# Tuning a minibinder against NusA

The target is transcription elongation factor NusA from Euryarchaeota.

Target sequence: MKMPICDTCLKTNTLCKVCNEKLKRREITKLDIELARTLYSIDRDYKLGDITFKKSVESDGLIIMIVGKGDVGSTVGRGGKVIRVLRRKFNKRIRVVEDTDDLKKLVGELIHPARITGVNIVYPVSGDAINKIRVDKASKDKMPIDASVIENAVRKIIKKDIEIVFE

Starting minibinder: NQEDEDEFFSFEELQEKVYRFISREEFEEMMEQARAMGGEGDEDYLYYYLYSYYLDYLDRLQQQQ

Modelled complex:
């Protein structure tokens, strides 16, 4: 397993100097530590394998776990058993996404079963570029997470502004 | 929603629960999207994709109370 804290910190309730400095510098969060320790504690029985958990973000009661490429299935486990453990422990919605720079892939994993029909970039007179994510209007009622929650989460994950538009 | 109802479901059981909310055609589109997102040949990813939709529905029901 590759985790945002070292093996010693995974096994104990303490943080070594290096991991504590990461926390102070906001390179990791308390949530990252709790998630990592939870994954470590269940790995023996759940056989998560050689997964990478990189970091998490939180937006309005949703926890998004960012994992290594190809690691989503292994992280959630057979029958979503890891998700069940995490939902009970943290009492929050859980999403697991791959660490990716592909905006369409990231947003697609957050809005399913709603469907992306297009992406375009808008350049306002003042301010940063905005990535407009076009979503089929007929699927709006099927979108499980409010658009603002997703927009805020994506900004935290990849440092890009997006706007979800239903057409 | 009760925790016992959130326990393990087989893929088929989960599929039947989701059919209460979407058509078979919509289900096939969802699974095709999941395969495109990286779920091709990954049964745990496909299960997760479907299970997360079901859990989101349960969360919406709780918010209505």
């Amino acid at each position: 397993m590759k985790m945002p804290i070292c093996d010693t910190c995974l096994k104990t309730n303490t943080l070594c100097k290096v991991c504590n400095e990461k926390l102070k510098r906001r390179e990791i969060t308390k949530l990252d530590i709790e998630l990592a320790r939870t994954l470590y504690s269940i790995d023996r029985d759940y056989k998560l394998g050689d997964i990478t958990f990189k970091k998490s973000v939180e937006s309005d009661g949703l926890i998004i776990m960012i994992v290594g490429k190809g690691d989503v299935g292994s992280t959630v486990g057979r029958g979503g058993k890891v998700i069940r453990v995490l939902r009970r422990k943290f009492n929050k919605r859980i999403r697991v996404v791959e660490d990716t720079d592909d905006l369409k892939k990231l947003v697609g994993e957050l809005i399913h079963p709603a469907r992306i029909t297009g992406v375009n970039i808008v350049y306002p007179v003042s301010g940063d570029a905005i990535n407009k994510i076009r979503v089929d209007k007929a699927s709006k009622d099927k979108m499980p997470i409010d658009a603002s929650v997703i927009e805020n989460a994506v900004r935290k994950i990849i440092k890009k502004d997006i706007e979800i538009v239903f057409e | 929603n009760q925790e016992d109802e959130d326990e393990f479901f087989s893929f088929e059981e989960l599929q039947e629960k989701v059919y209460r909310f979407i058509s078979r055609e919509e289900f096939e589109e969802m699974m095709e999207q999941a395969r495109a997102m990286g779920g091709e040949g990954d049964e745990d990813y496909l299960y997760y994709y479907l299970y997360s939709y079901y859990l989101d529905y349960l969360d919406r029901l709780q918010q209505q109370q």

All structures and binding effects here are computed estimates, untested by experiment.

## The binder's second and third helices

Q: Good or bad for binding: M30→V/Y47→H, with the starting design as the baseline?

A: Very bad, the prediction says. Binder M30 rests on target P113, and binder Y47 covers target G79 and G80. Smaller side chains may leave these surfaces uncovered, but the mutant has no reliable pose to inspect.

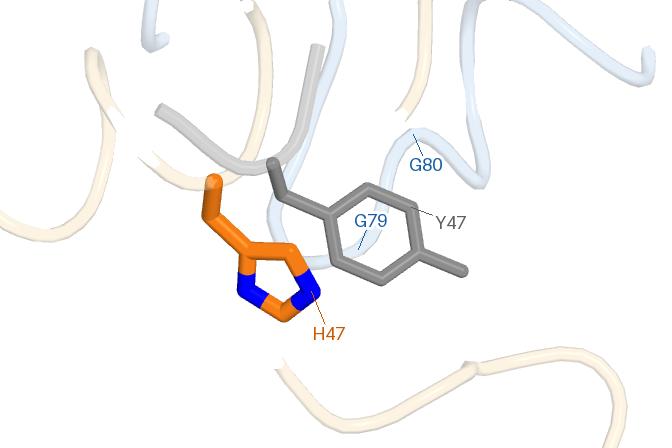
Y47→H by target G79 and G80, with the old side chain gray, the new one orange and target residues blue. Throughout, dashed lines are the polar contacts of just the one model drawn; the discussion ignores those that don't recur across predictions.

Q: Does S52→D/L55→E sacrifice binding strength?

A: Yes, predicted strength drops. Binder S52 hydrogen-bonds to target H112, and L55 lies against target R87. Acids might seem suited to this arginine-rich face, but the mutant's placement is too uncertain to show what goes wrong.

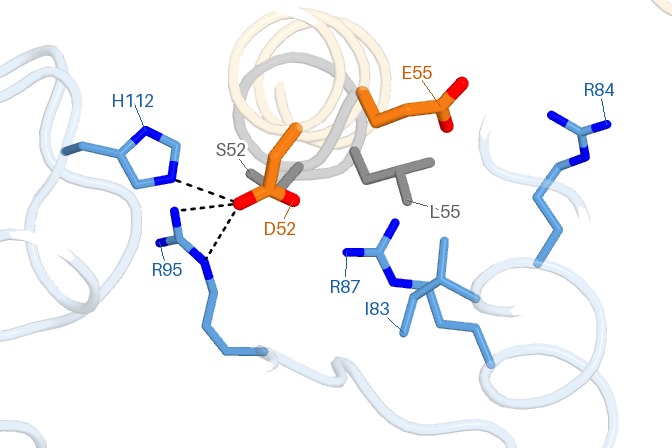
S52→D/L55→E with target R84, R87, R95 and H112.

Q: Would Q33→R/L55→V be preferred over the baseline?

A: Yes, it is predicted to bind better and becomes the baseline. Binder Q33 only grazes the target's H112–A114 loop, whereas arginine hydrogen-bonds to the backbone of P113 and A114. V55 keeps leucine's contact with target R87. Arginine's reach is a plausible explanation, though neither mutation is tested alone.

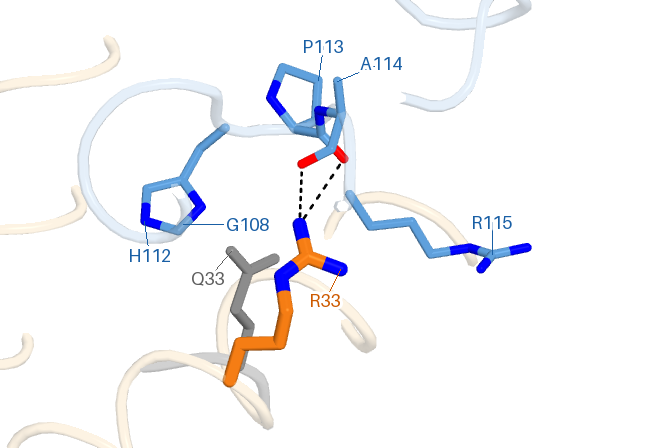
Q33→R beside target H112, P113 and A114.

## The target's glycine-rich loop and R87

Q: True or false: D44→F/Y51→Q and the baseline bind about equally?

A: False; predicted binding is far worse, with no dependable pose. Binder D44 sits against target G73, G77 and R78, while Y51 packs on target I83 and R84. Phenylalanine may crowd the glycines, and glutamine lacks tyrosine's broad packing surface.

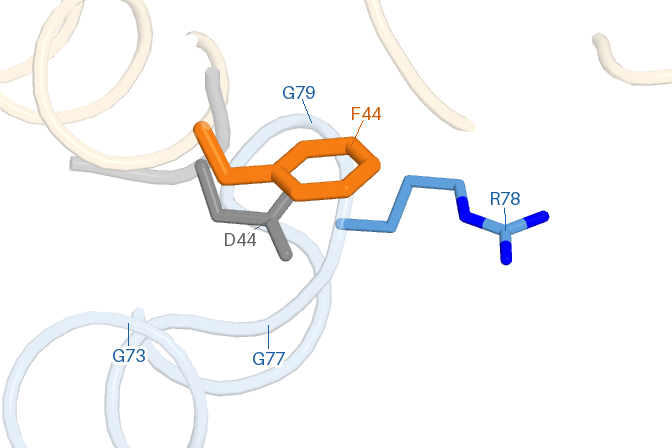
D44→F near target G73, G77 and R78.

Q: How would you characterise the effect of D44→N/D59→E?

A: Favourable: modelled binding improves, and this is the new baseline. Binder N44 gives up contact with target R78 but hydrogen-bonds to the backbone of G73, as a donor-bearing amide can. Binder D59 scarcely reaches target R87, while the longer glutamate forms a salt bridge. Either could account for the gain.

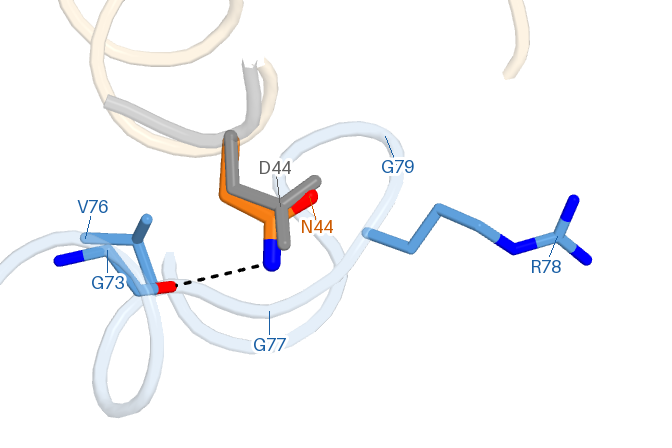
D44→N with target G73, G77 and R78.

## Around target P113 and I83

Q: How does R24→P/M30→A compare with the baseline in affinity?

A: It is expected to fall short. Alanine loses binder M30's contact with target P113, and binder Y57 slips off target K142 and P144. Position 24 makes no lasting target contact either way, although proline could disturb the binder's second helix.

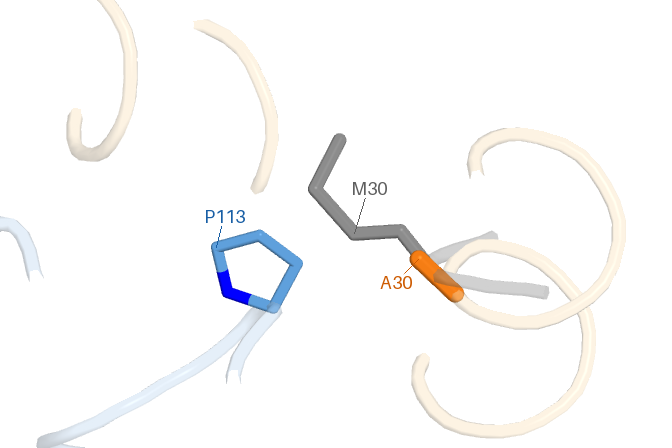
M30→A next to target P113.

Q: Good or bad for binding: R33→N/Y51→E?

A: Predicted to be very bad. Binder N33 touches target H112 but loses arginine's hydrogen bond to the P113 backbone. E51 forms salt bridges with target R84 and R87 but leaves I83, and binder D56 and E59 lose their bridges to R87. The new charge pairs apparently cannot make up for these losses.

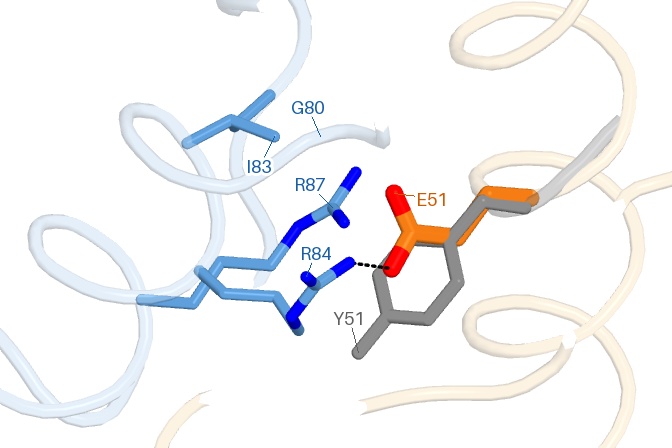
Y51→E among target I83, R84 and R87.

Q: Does E3→D/Y48→V sacrifice binding strength?

A: Yes, heavily in the model, which finds no convincing pose. Binder E3 has no stable target contact. Y48, however, packs against target V72, V76, I83, R95 and V96 and hydrogen-bonds to the V96 backbone. Valine has neither that reach nor a hydroxyl, making it the likelier cause.

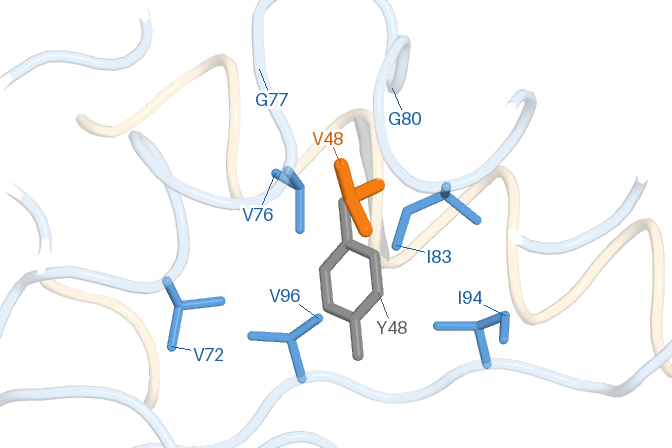
Y48→V overlaid on the baseline's pose, with target V72, V76, I83 and V96.

Q: Would Y49→I/Y53→L be preferred over the baseline?

A: Yes, it binds better in the prediction and takes over as the baseline. Binder I49 keeps the contact with target H112. L53 retains only P144, giving up tyrosine's contacts with H112, P113 and K142. Meanwhile, binder I22 settles on target P113, M30 on H112, and R33 regains its bond to the A114 backbone. Smaller side chains may let these neighbours fit more closely.

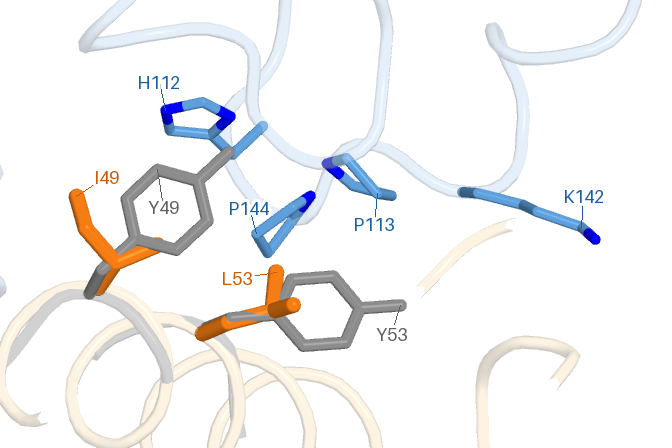
Y49→I/Y53→L with target H112, P113, K142 and P144.

## The binder's opening loop and the end of its third helix

Q: True or false: E5→I/R60→K and the baseline bind about equally?

A: True, as computed, so the baseline stays. Binder K60 preserves arginine's hydrogen bond to the backbone of target M143. Position 5 gains a hydrogen bond to target R84, but through its backbone, which requires no particular side chain.

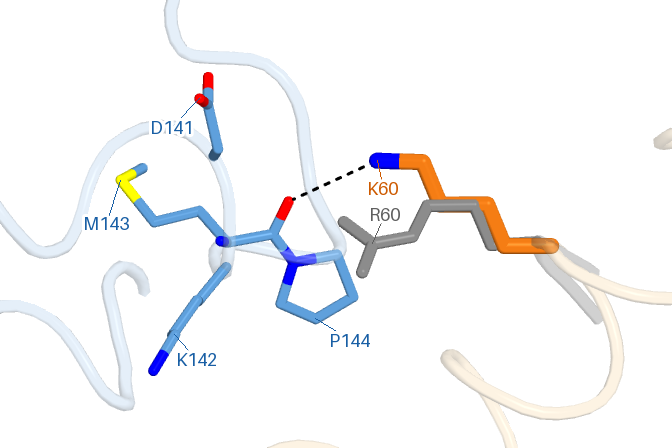
R60→K beside target M143 and P144.

Q: How would you characterise the effect of F8→D/S10→T?

A: Neutral: predicted binding is essentially unaltered, and neither mutation is kept. Binder F8 only brushes target G79 and R84, and aspartate likewise skims R84. Position 10 makes no persistent contact as serine or threonine, so little seems to be at stake.

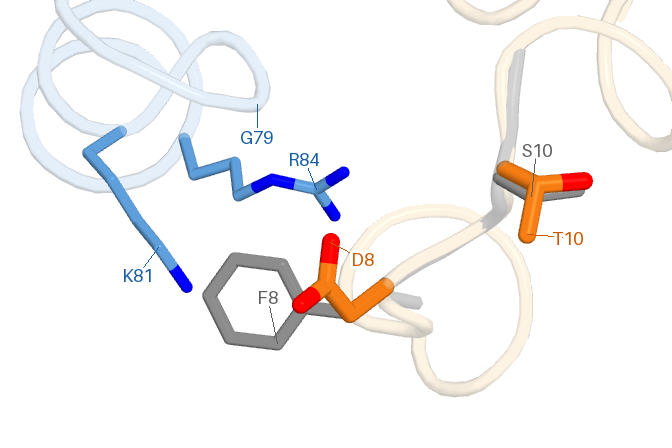
F8→D/S10→T near target G79, K81 and R84.

Q: How does S52→T/E59→Q compare with the baseline in affinity?

A: The prediction is a close match, and the baseline stands. Binder T52, like serine, sits just within reach of target I83, I94 and R95. Q59 replaces the salt bridge to target R87 with a hydrogen bond, suggesting that a polar group of this length can serve without a charge.

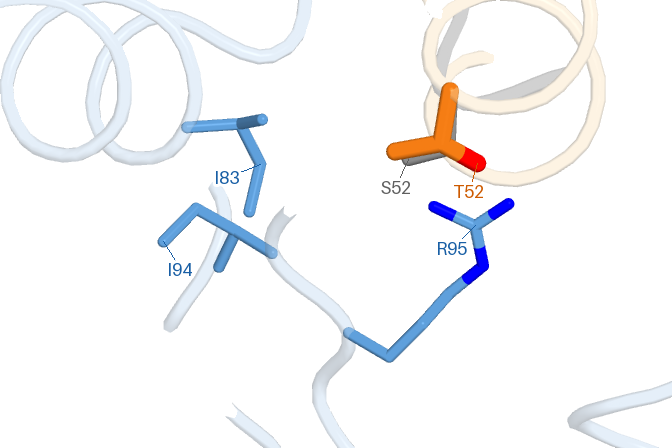
S52→T by target I83, I94 and R95.

Q: Good or bad for binding: D42→H/V55→D?

A: Neither, by prediction, so the baseline is unchanged. Binder position 42 loses a marginal contact with target G73. D55 stays against target R87 and adds a salt bridge to R84, while binder Y47 loses its hydrogen bond to R84. One partner for that arginine may simply replace another.

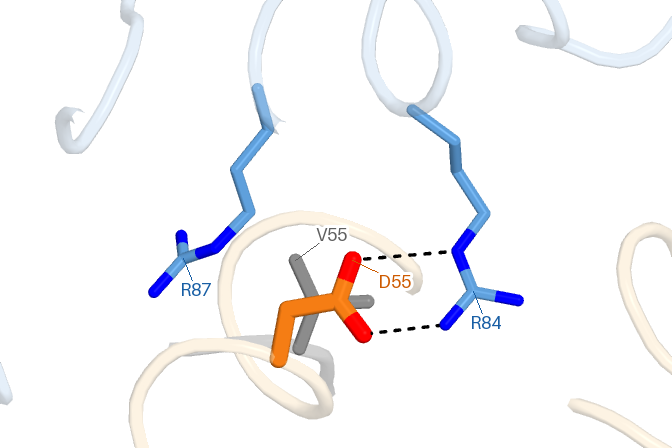
V55→D with target R84 and R87.

Q: Does D6→L/F8→I sacrifice binding strength?

A: No, modelled strength is preserved, though the mutant is not adopted. Binder L6 loses aspartate's salt bridge to target R88 and its backbone hydrogen bond to R84, while I8 packs against R84. Either the new packing compensates or these loop contacts contribute little.

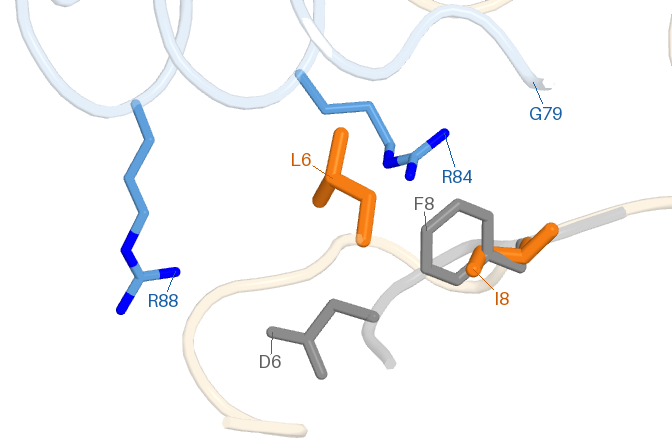
D6→L/F8→I alongside target G79, R84 and R88.

## The face around target I83 and R84

Q: Would Y48→L/Y51→F be preferred over the baseline?

A: No, the baseline is predicted to bind far better. Binder L48 still touches target V76, I83 and V96, but loses V72, R95 and the hydrogen bond to the V96 backbone. F51 retains target I83 and R84 and adds R87, although binder E59 loses its bridge there. The losses point mainly to position 48, suggesting that hydrophobicity alone is insufficient.

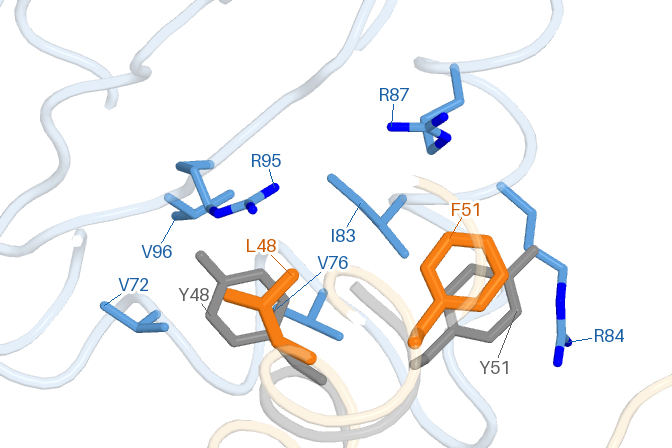
Y48→L/Y51→F with target V72, V76, I83, R84 and V96.

Q: True or false: F8→I/F9→M and the baseline bind about equally?

A: True in the model, and the baseline remains. Binder I8 grazes target G79 and R84 much as phenylalanine does, and M9 gives up only a faint contact with R84. Neither aromatic ring appears necessary.

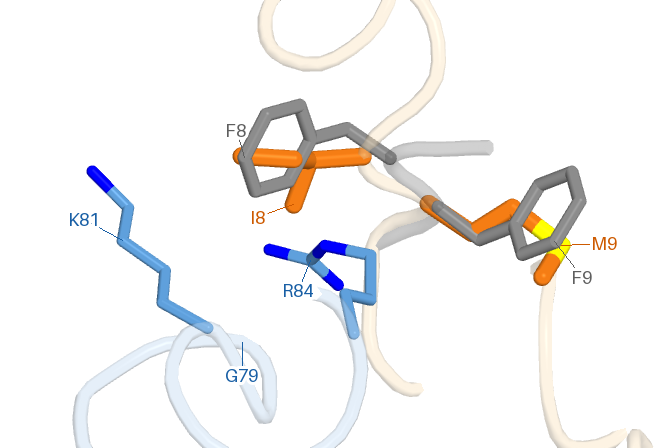
F8→I/F9→M near target G79, K81 and R84.

## The target's H112–R115 loop

Q: How would you characterise the effect of R33→K/V55→E?

A: Unfavourable: predicted binding suffers. Binder K33 keeps target R115 and the hydrogen bond to the A114 backbone, but loses the bond to P113. Arginine's forked tip may span the two backbone groups better. E55 also largely loses valine's contact with target R87, so both mutations could contribute.

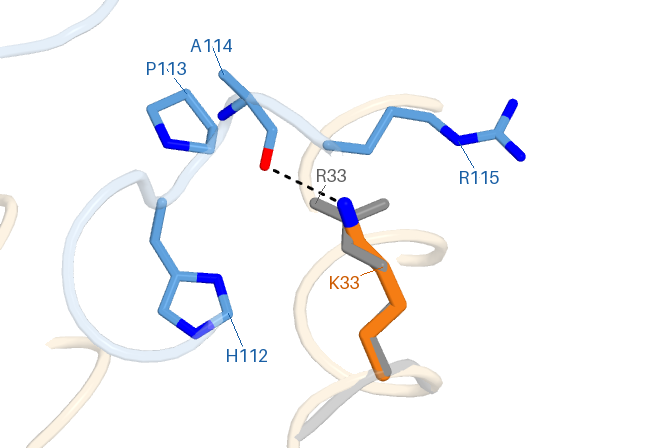
R33→K beside target P113, A114 and R115.

Q: How does M30→F/R33→Q compare with the baseline in affinity?

A: It falls short in the prediction. Binder F30 packs on target H112 and P113 just as methionine does. Q33 still touches target R115 but loses the hydrogen bonds to P113 and A114, which looks like the more probable cause.

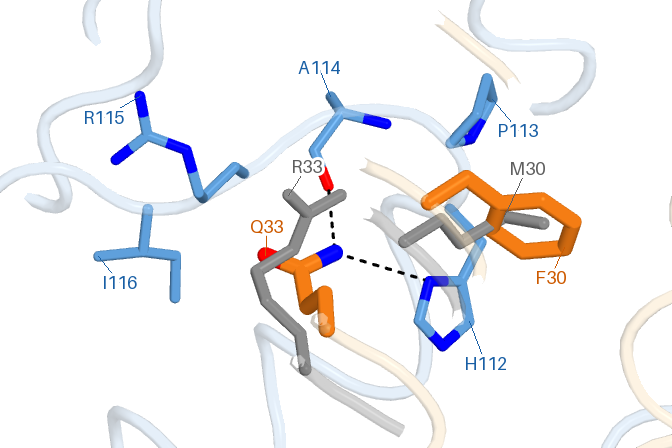
M30→F/R33→Q with target H112, P113, A114 and R115.

## What NusA wants from a binder

The best design carries Q33→R/D44→N/Y49→I/Y53→L/L55→V/D59→E. It has a confidently modelled interface and is predicted to bind far better than the start.

Final sequence: NQEDEDEFFSFEELQEKVYRFISREEFEEMMERARAMGGEGDENYLYYILYSLYVDYLERLQQQQ

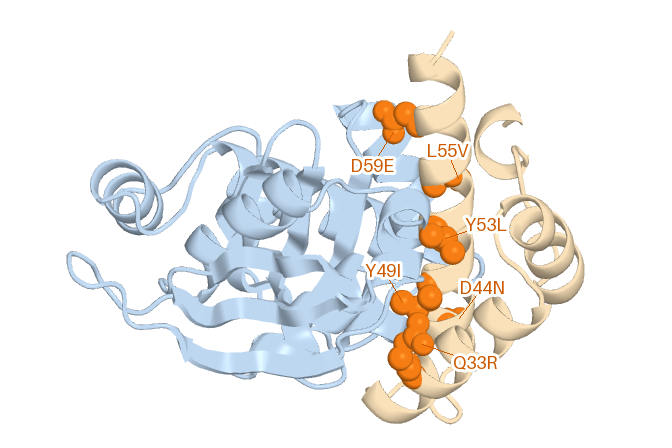
The final complex, with the target pale blue, the binder pale orange and the changed side chains as orange spheres.

Because mutations come in pairs, individual preferences are inferences. The predictions most clearly favour tyrosine at binder position 48, covering the target's V72/V76/I83/V96 patch and bonding to the V96 backbone, and arginine at 33, reaching the backbone of target P113 and A114. They also favour keeping Y51 on target I83 and R84, M30 on P113, and Y47 by G79. Every mutant replacing one of these fares worse.

Around that core, the models favour a small polar residue such as asparagine at binder position 44, aliphatic residues at 49 and 53, and glutamate or glutamine at 59 to reach target R87. Valine or aspartate suits 55, serine or threonine suits 52, and the opening loop accepts varied chemistry.

The predictions argue against shrinking Y48, putting a bulky ring at 44, or trading packing for charge merely because the target is rich in arginine: mutants with glutamate at binder position 51 or 55 all lose predicted affinity.